The surface this nanobody covers is a patch of helices and adjoining loops, where hydrophobic side chains and exposed backbone lie among charged residues. It belongs to a Lactobacillales protein containing a methylated-DNA-[protein]-cysteine S-methyltransferase DNA binding domain.

Target sequence: MAEITENTKKILEVILNLKEGQVMSYRDVGALAGLPNGARQVSRILHSMSKKYELPWWRVVRSDRTIGLPEPAKSEQMELLKKEGISFTAQGKIIIEDELL

Starting nanobody sequence: DVQLVESGGGLVQPGGSLRLSCAASGRTSSIRIMGWFRQAPGKEREFIGAILLSNSFIYYALSEKGRFTISRDNSKNTLYLQMNSLRPEDTAVYYCAAIRSPEGSYAEVDYWGQGTLVTVSS

The two are predicted to dock like this:
């Protein structure tokens, strides 16, 4: 059944448009999808729909640049991001290069 | 505070192109998202697309079919909308929008420009 809400469609589209090497916070996915305070809904959609829609779920991170998932998913996300050229501090924060800051 | 001024509108033939500009001035350093909307007479304002300024990620409305391209010039605090293959139904006032609030979205825009009219007619 393809009867999903308009808000869910927008969130899925924002996530699907993330390309290799791009990361975005849950908050900003929600903002671009037109949902104020949408971070929790974005998180729920990633949890429930990533497999079905083959979402690049690993490209979504917390606004403080940390991974919000528990192990083993945390390590899996880090490895996927590292393969895309993303680096992490020893504390597990994503390093944003000059051109992103 | 923040002021947004659109320009580049005018009369264009179907199939033609226009590039709209939006100059941002004032306290622009805290703007997170900028975007484009349009409103045809008697219709609701329609979202076209937006850019997240921190990483230049661009999101286009689901209804857009690749005829419009958003870009920006950081050195001039300017957002652009390149419109190609224009059709009469693209006739509207085009608005620039900006979001500063941490909790905001394009549904709750903080700043609007005054708009620039685009007319597509033969």

All structures and outcomes here are model predictions, and none comes from an experiment. Residues are numbered sequentially along each chain, without an antibody numbering scheme. Each variant makes replacements in the current lead, the best binder design up to that point.

## Ser105 to Leu

What does Ser105 to Leu do in the binder's CDR3 loop?

Prediction: Predicted binding is weaker, so the starting design remains the current lead. Serine nestles against target Ala31, Gly34, Leu35 and Pro36, whereas the leucine variant cannot be placed reliably. This close approach probably leaves little room for a larger side chain.

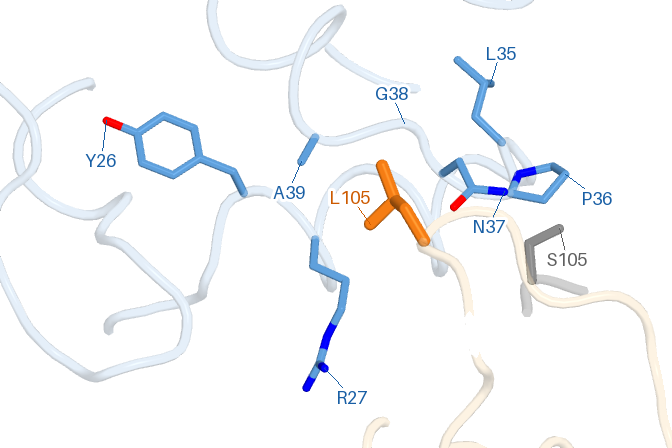
Ser105 to Leu is overlaid on the earlier pose, with the old side chain gray, the new one orange and target residues, including Leu35, Pro36 and Asn37, blue. Each close-up shows one of several predicted models, with close polar atoms joined by dashes; the discussion ignores those that don't recur across predictions.

## Glu103 to Gln

How does removing a CDR3 charge with Glu103 to Gln turn out?

Prediction: The variant underperforms in silico and is dropped. Glutamate rests against target Asn37, with a hydrogen bond between their backbones, but no dependable pose emerges with glutamine. Since glutamine could make the same backbone bond, these contacts do not explain the loss.

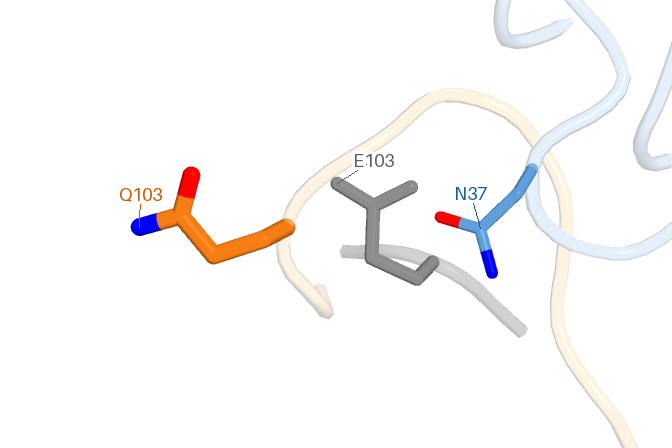
Glu103 to Gln is superimposed on the earlier pose beside target Asn37.

## Ser30 to Gly

What follows from Ser30 to Gly in CDR1?

Prediction: Predicted binding is much stronger, and this variant becomes the current lead. Neither residue makes lasting contact with the target. Elsewhere, binder Phe57 gains contact with target Gln22, and binder Tyr59 gains a hydrogen bond to target Glu13. The effect is presumably indirect, perhaps because glycine allows backbone angles that help CDR1 settle.

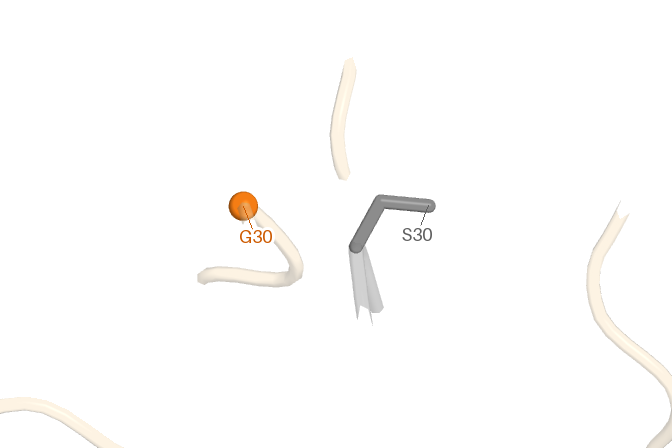
Ser30 to Gly is shown with no target residue near enough to draw.

## Tyr106 to Ile

How does CDR3 respond to Tyr106 to Ile?

Prediction: The replacement is predicted to be advantageous and is carried forward. Isoleucine keeps the backbone hydrogen bond with target Ala31 and the packing against Leu32, Ala33 and Gly34. Tyrosine's hydrogen bond to target Lys10 disappears, as do binder Tyr59's bond to target Glu13 and binder Glu108's contact with target Pro36. A compact hydrophobic side chain may suit this helix end well enough to outweigh those losses.

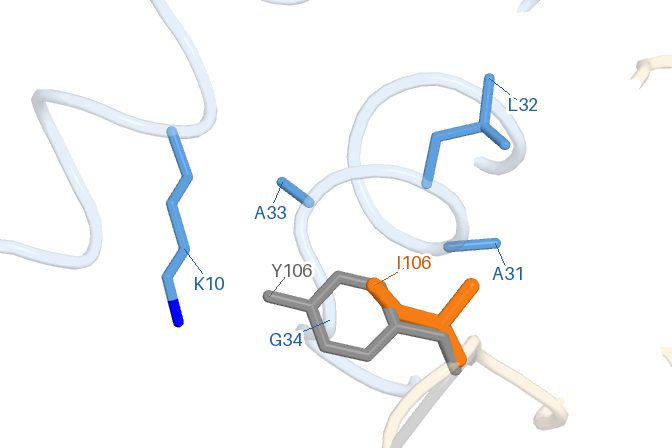
Tyr106 to Ile is shown with target Lys10 and Ala31 through Gly34.

## Leu52 to Trp

What happens with Leu52 to Trp in CDR2?

Prediction: This variant underperforms by a wide margin in silico, and leucine stays. Leucine lies against target Met24 and Asp28. Tryptophan keeps these contacts, reaches target Val23 and hydrogen-bonds to Asp28, while binder Tyr59 regains its bond to target Glu13. The added contacts do not explain the result, though accommodating the rigid ring may cause strain.

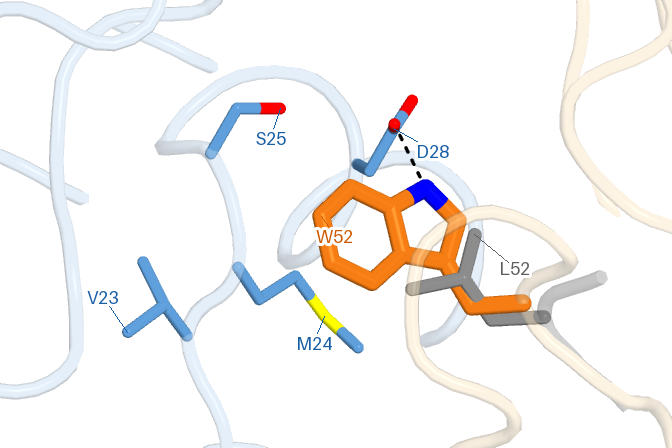
Leu52 to Trp appears beside target Val23, Met24, Ser25 and Asp28.

## Asn55 to Thr and Ile106 to Phe

How does Asn55 to Thr in CDR2 fare alongside Ile106 to Phe in CDR3?

Prediction: The pair is predicted to be highly damaging and is set aside. Position 55 trades a hydrogen bond to the backbone of target Val23 for contact with Ile96. Binder Phe106 holds on to target Ala31 and Leu32 but loses Ala33 and Gly34, and binder Phe57 slips off Leu32. Gains elsewhere, including a backbone bond between binder Glu103 and target Asn37, apparently do not compensate. Either replacement could be responsible.

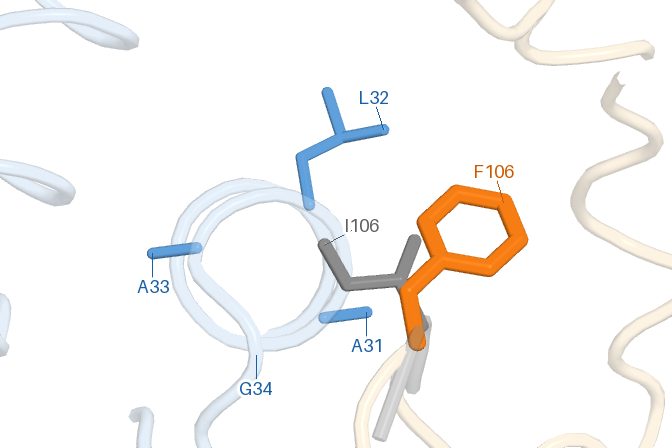
Ile106 to Phe is shown against target Ala31 through Gly34.

## Leu52 to Lys and Asn55 to Gln

What do Leu52 to Lys and Asn55 to Gln do together in CDR2?

Prediction: The variant outperforms the current lead in silico and takes its place. Lysine preserves leucine's contacts with target Met24 and Asp28, reaches Leu101 and forms a salt bridge with Asp28. Glutamine, longer than asparagine, keeps the bond to target Val23, adds one to the Gly21 backbone and touches Gln22, while its own backbone bonds to target Asp98. Both plausibly improve the polar fit, but their contributions cannot be separated.

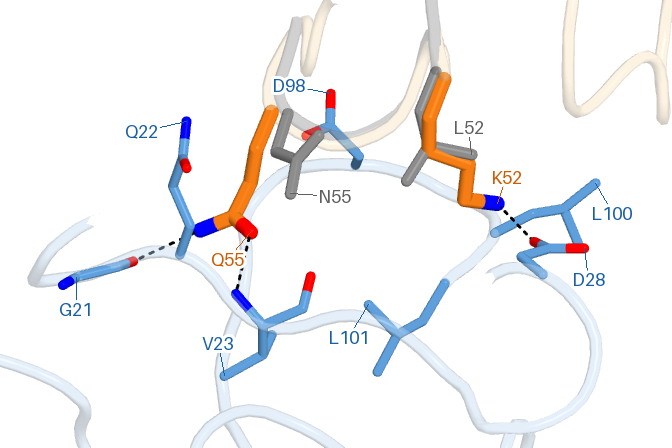
Leu52 to Lys and Asn55 to Gln appear with target residues including Gly21, Val23, Asp28 and Asp98.

## Ser105 to Lys

What comes of adding a charge to CDR3 with Ser105 to Lys?

Prediction: Predicted binding is much weaker, so serine stays. It fits against target Ala31, Gly34 and Pro36, while the lysine variant finds no convincing placement. As with leucine, crowding is a likely cause, and the positive charge may add a penalty near target Arg27.

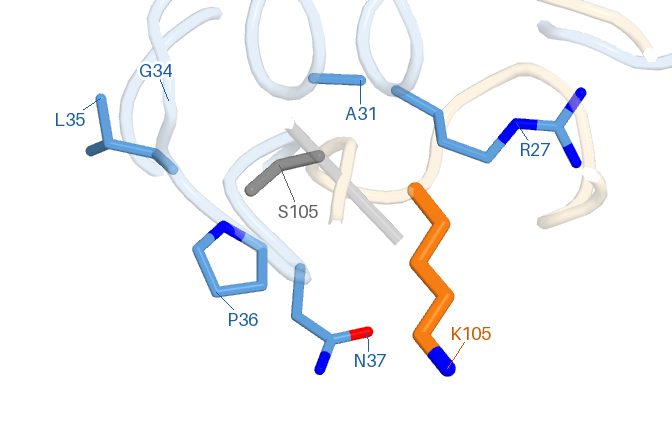
Ser105 to Lys is overlaid on the earlier pose near target Arg27, Ala31 and Gly34 through Asn37.

## Ser54 to Arg

What is the effect of Ser54 to Arg in CDR2?

Prediction: It is predicted to be damaging and is not kept. Serine touches target Asp98, whereas arginine ends up near the like charge of target Arg65. Binder Gln55 also loses its links to target Gly21, Gln22 and Asp98, suggesting that repulsion or bulk shifts the loop.

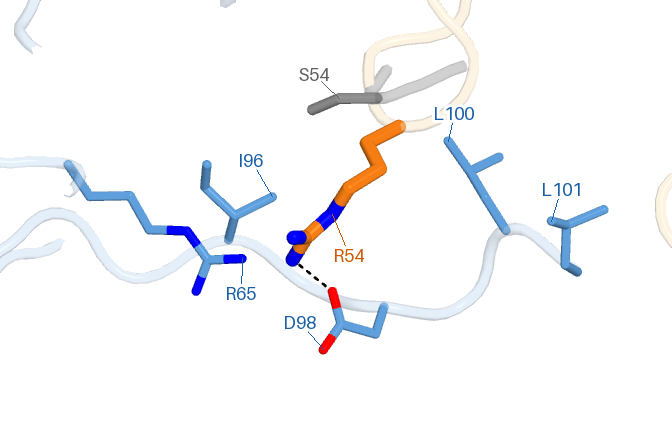
Ser54 to Arg is shown with target residues including Arg65, Ile96 and Asp98.

## Tyr59 to Phe and Ser105 to Gln

How does Tyr59 to Phe in CDR2 combine with Ser105 to Gln in CDR3?

Prediction: The combination greatly underperforms in silico, leaving the current lead unchanged. Tyrosine lies on target Glu13, Val14 and Leu32, and serine on Ala31, Gly34 and Pro36, but the variant's pose is too uncertain to interpret. Crowding at position 105 would match the earlier variants, although losing the tyrosine hydroxyl may also matter.

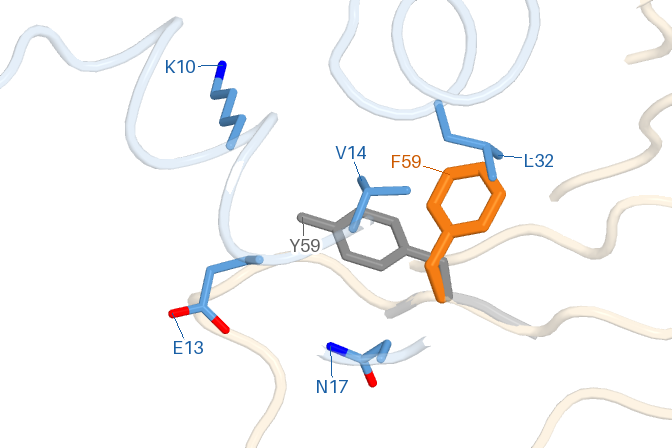
Tyr59 to Phe is superimposed on the earlier pose near target Glu13, Val14 and Leu32.

## Arg32 to Thr

What does Arg32 to Thr do in CDR1?

Prediction: Predicted binding is far weaker, and arginine is retained. Although close to the positive charge of target Arg27, it packs against that residue and Leu100 and forms a salt bridge with Asp28. The threonine variant has no reliable pose, probably because it lacks the necessary reach and charge.

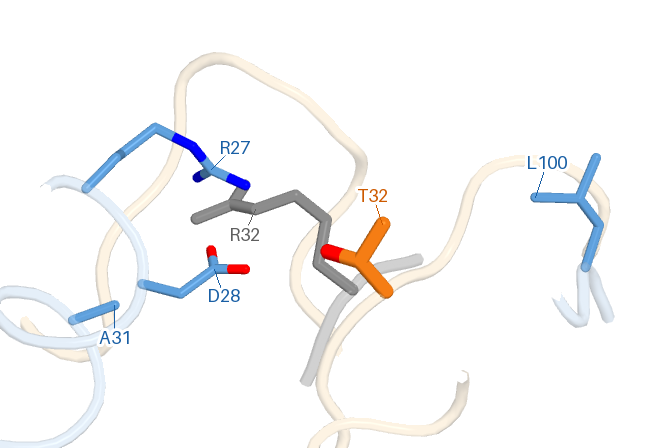
Arg32 to Thr appears with target Arg27, Asp28, Ala31 and Leu100.

## Arg32 to Glu

What if Arg32 to Glu reverses that CDR1 charge?

Prediction: The reversal is predicted to be severely damaging and is discarded. Glutamate could in principle pair with target Arg27, but no trustworthy pose results. It gives up arginine's salt bridge and may repel target Asp28, which seems the more important partner.

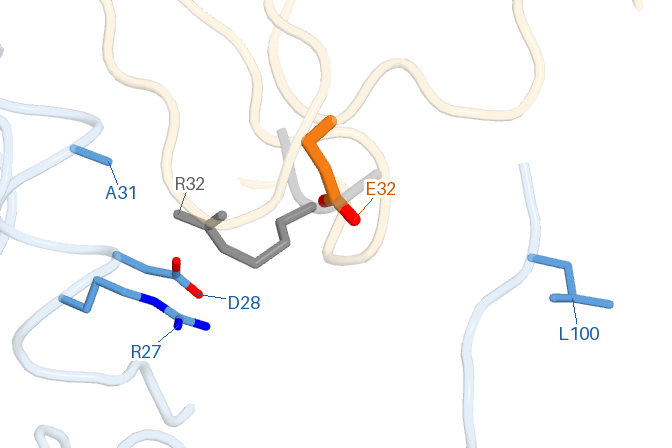
Arg32 to Glu is drawn beside target Arg27, Asp28, Ala31 and Leu100.

## Ala107 to Thr

How does Ala107 to Thr in CDR3 compare?

Prediction: It is predicted to be tolerated, with essentially no change, so the current lead keeps alanine. Threonine maintains the contact with target Gly34 and adds a hydrogen bond to its backbone. That bond may merely repay the cost of displacing water.

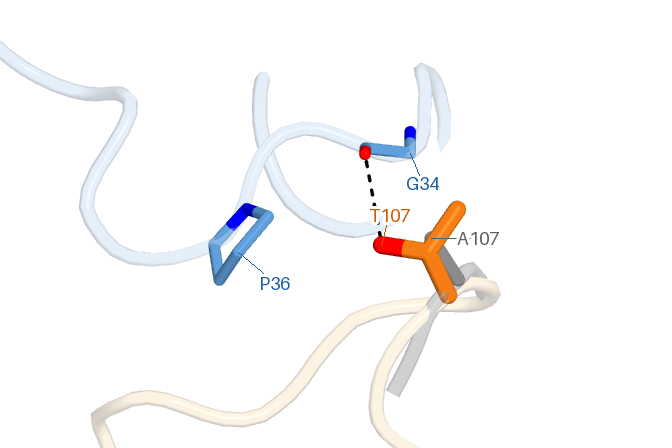
Ala107 to Thr is shown near target Gly34 and Pro36.

## Phe57 to Tyr

What does adding a hydroxyl through Phe57 to Tyr do in CDR2?

Prediction: Predicted binding is about the same, and phenylalanine stays. Both rings cover target Asn17, Leu18, Met24 and Leu32. Tyrosine also touches target Val14 and bonds to its backbone, while binder Leu62 reaches target Lys10. The shared ring packing probably matters more than these additions.

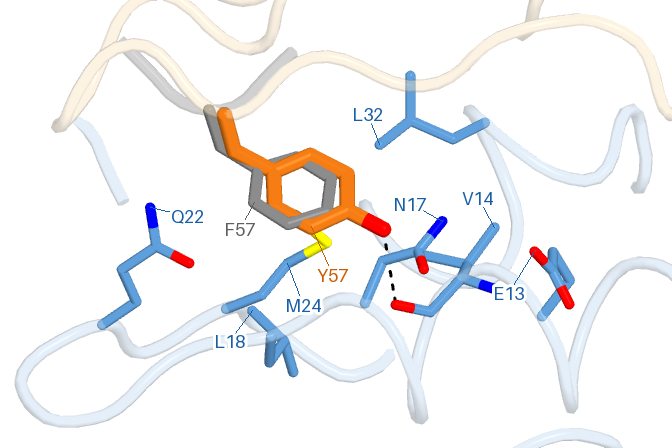
Phe57 to Tyr appears among target residues including Val14, Asn17, Leu18, Met24 and Leu32.

## Ile31 to Ser and Ser105 to Phe

What results from Ile31 to Ser in CDR1 with Ser105 to Phe in CDR3?

Prediction: This variant underperforms heavily in silico and is not adopted. Isoleucine only grazes target Leu100, while binder Ser105 sits against target Ala31, Gly34 and Pro36. With both replaced, the binder cannot be positioned with confidence. The bulky ring is the likelier cause, though neither replacement is tested alone.

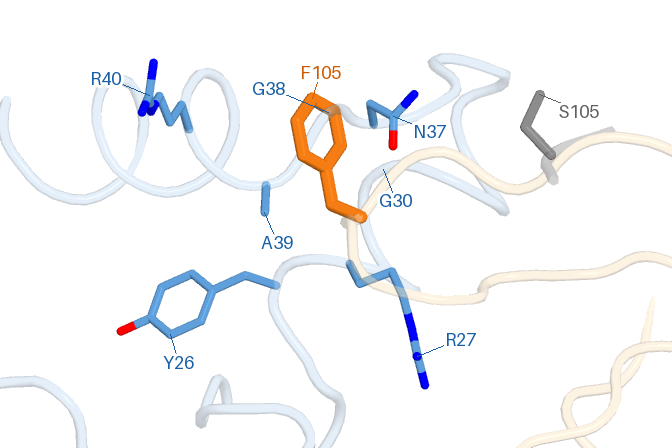
Ser105 to Phe is overlaid on the earlier pose near target Tyr26, Arg27, Gly30 and Asn37 through Arg40.

## Ala107 to Leu

What happens in CDR3 with Ala107 to Leu?

Prediction: Predicted binding is much weaker, so alanine remains. Leucine touches target Gly34 as alanine does, but over in CDR2, binder Gln55 loses its links to target Gly21, Gln22 and Asp98. Extending further than the tolerated threonine, leucine may tilt the whole binder.

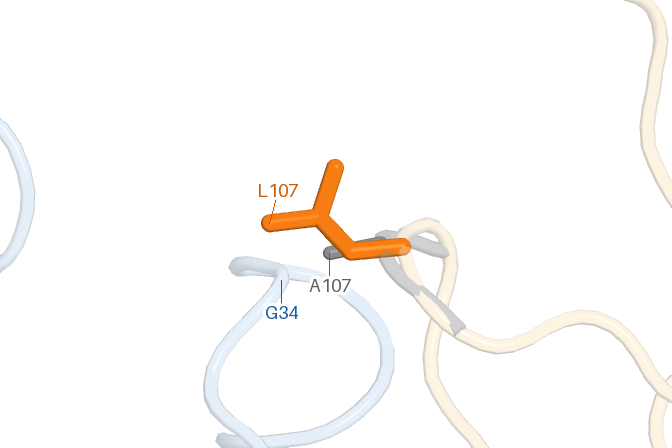
Ala107 to Leu is shown beside target Gly34.

## What does this target want from a binder?

The best design carries Ser30 to Gly, Leu52 to Lys, Asn55 to Gln and Tyr106 to Ile. Its interface is modelled with confidence, and its predicted binding is far stronger than that of the starting design.

Best sequence: DVQLVESGGGLVQPGGSLRLSCAASGRTSGIRIMGWFRQAPGKEREFIGAIKLSQSFIYYALSEKGRFTISRDNSKNTLYLQMNSLRPEDTAVYYCAAIRSPEGSIAEVDYWGQGTLVTVSS

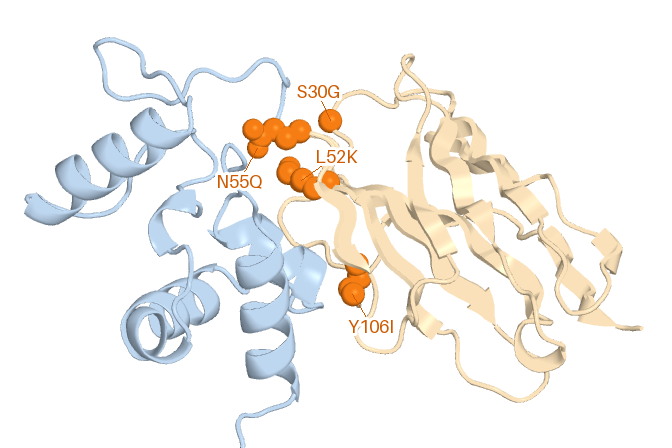
The whole complex shows the target in pale blue and the binder in pale orange, with side chains that differ from the start as orange spheres.

The predictions favor long, positive side chains at binder positions 32 and 52 to pair with target Asp28. They also favor an aromatic ring at 57, beside binder Tyr59, over the hydrophobic patch around target Leu18, Met24 and Leu32. Glutamine at 55, favored together with Lys52, bonds to exposed target backbone. Isoleucine suits position 106 and glycine suits 30, while 105 does best as serine, 103 as glutamate and 107 as alanine or threonine.

They disfavor larger side chains at binder position 105, leucine at 107, tryptophan at 52, arginine at 54 and loss of Arg32. In these models an extra hydrogen bond alone does not ensure stronger binding, and a suitable size and charge appear to matter more.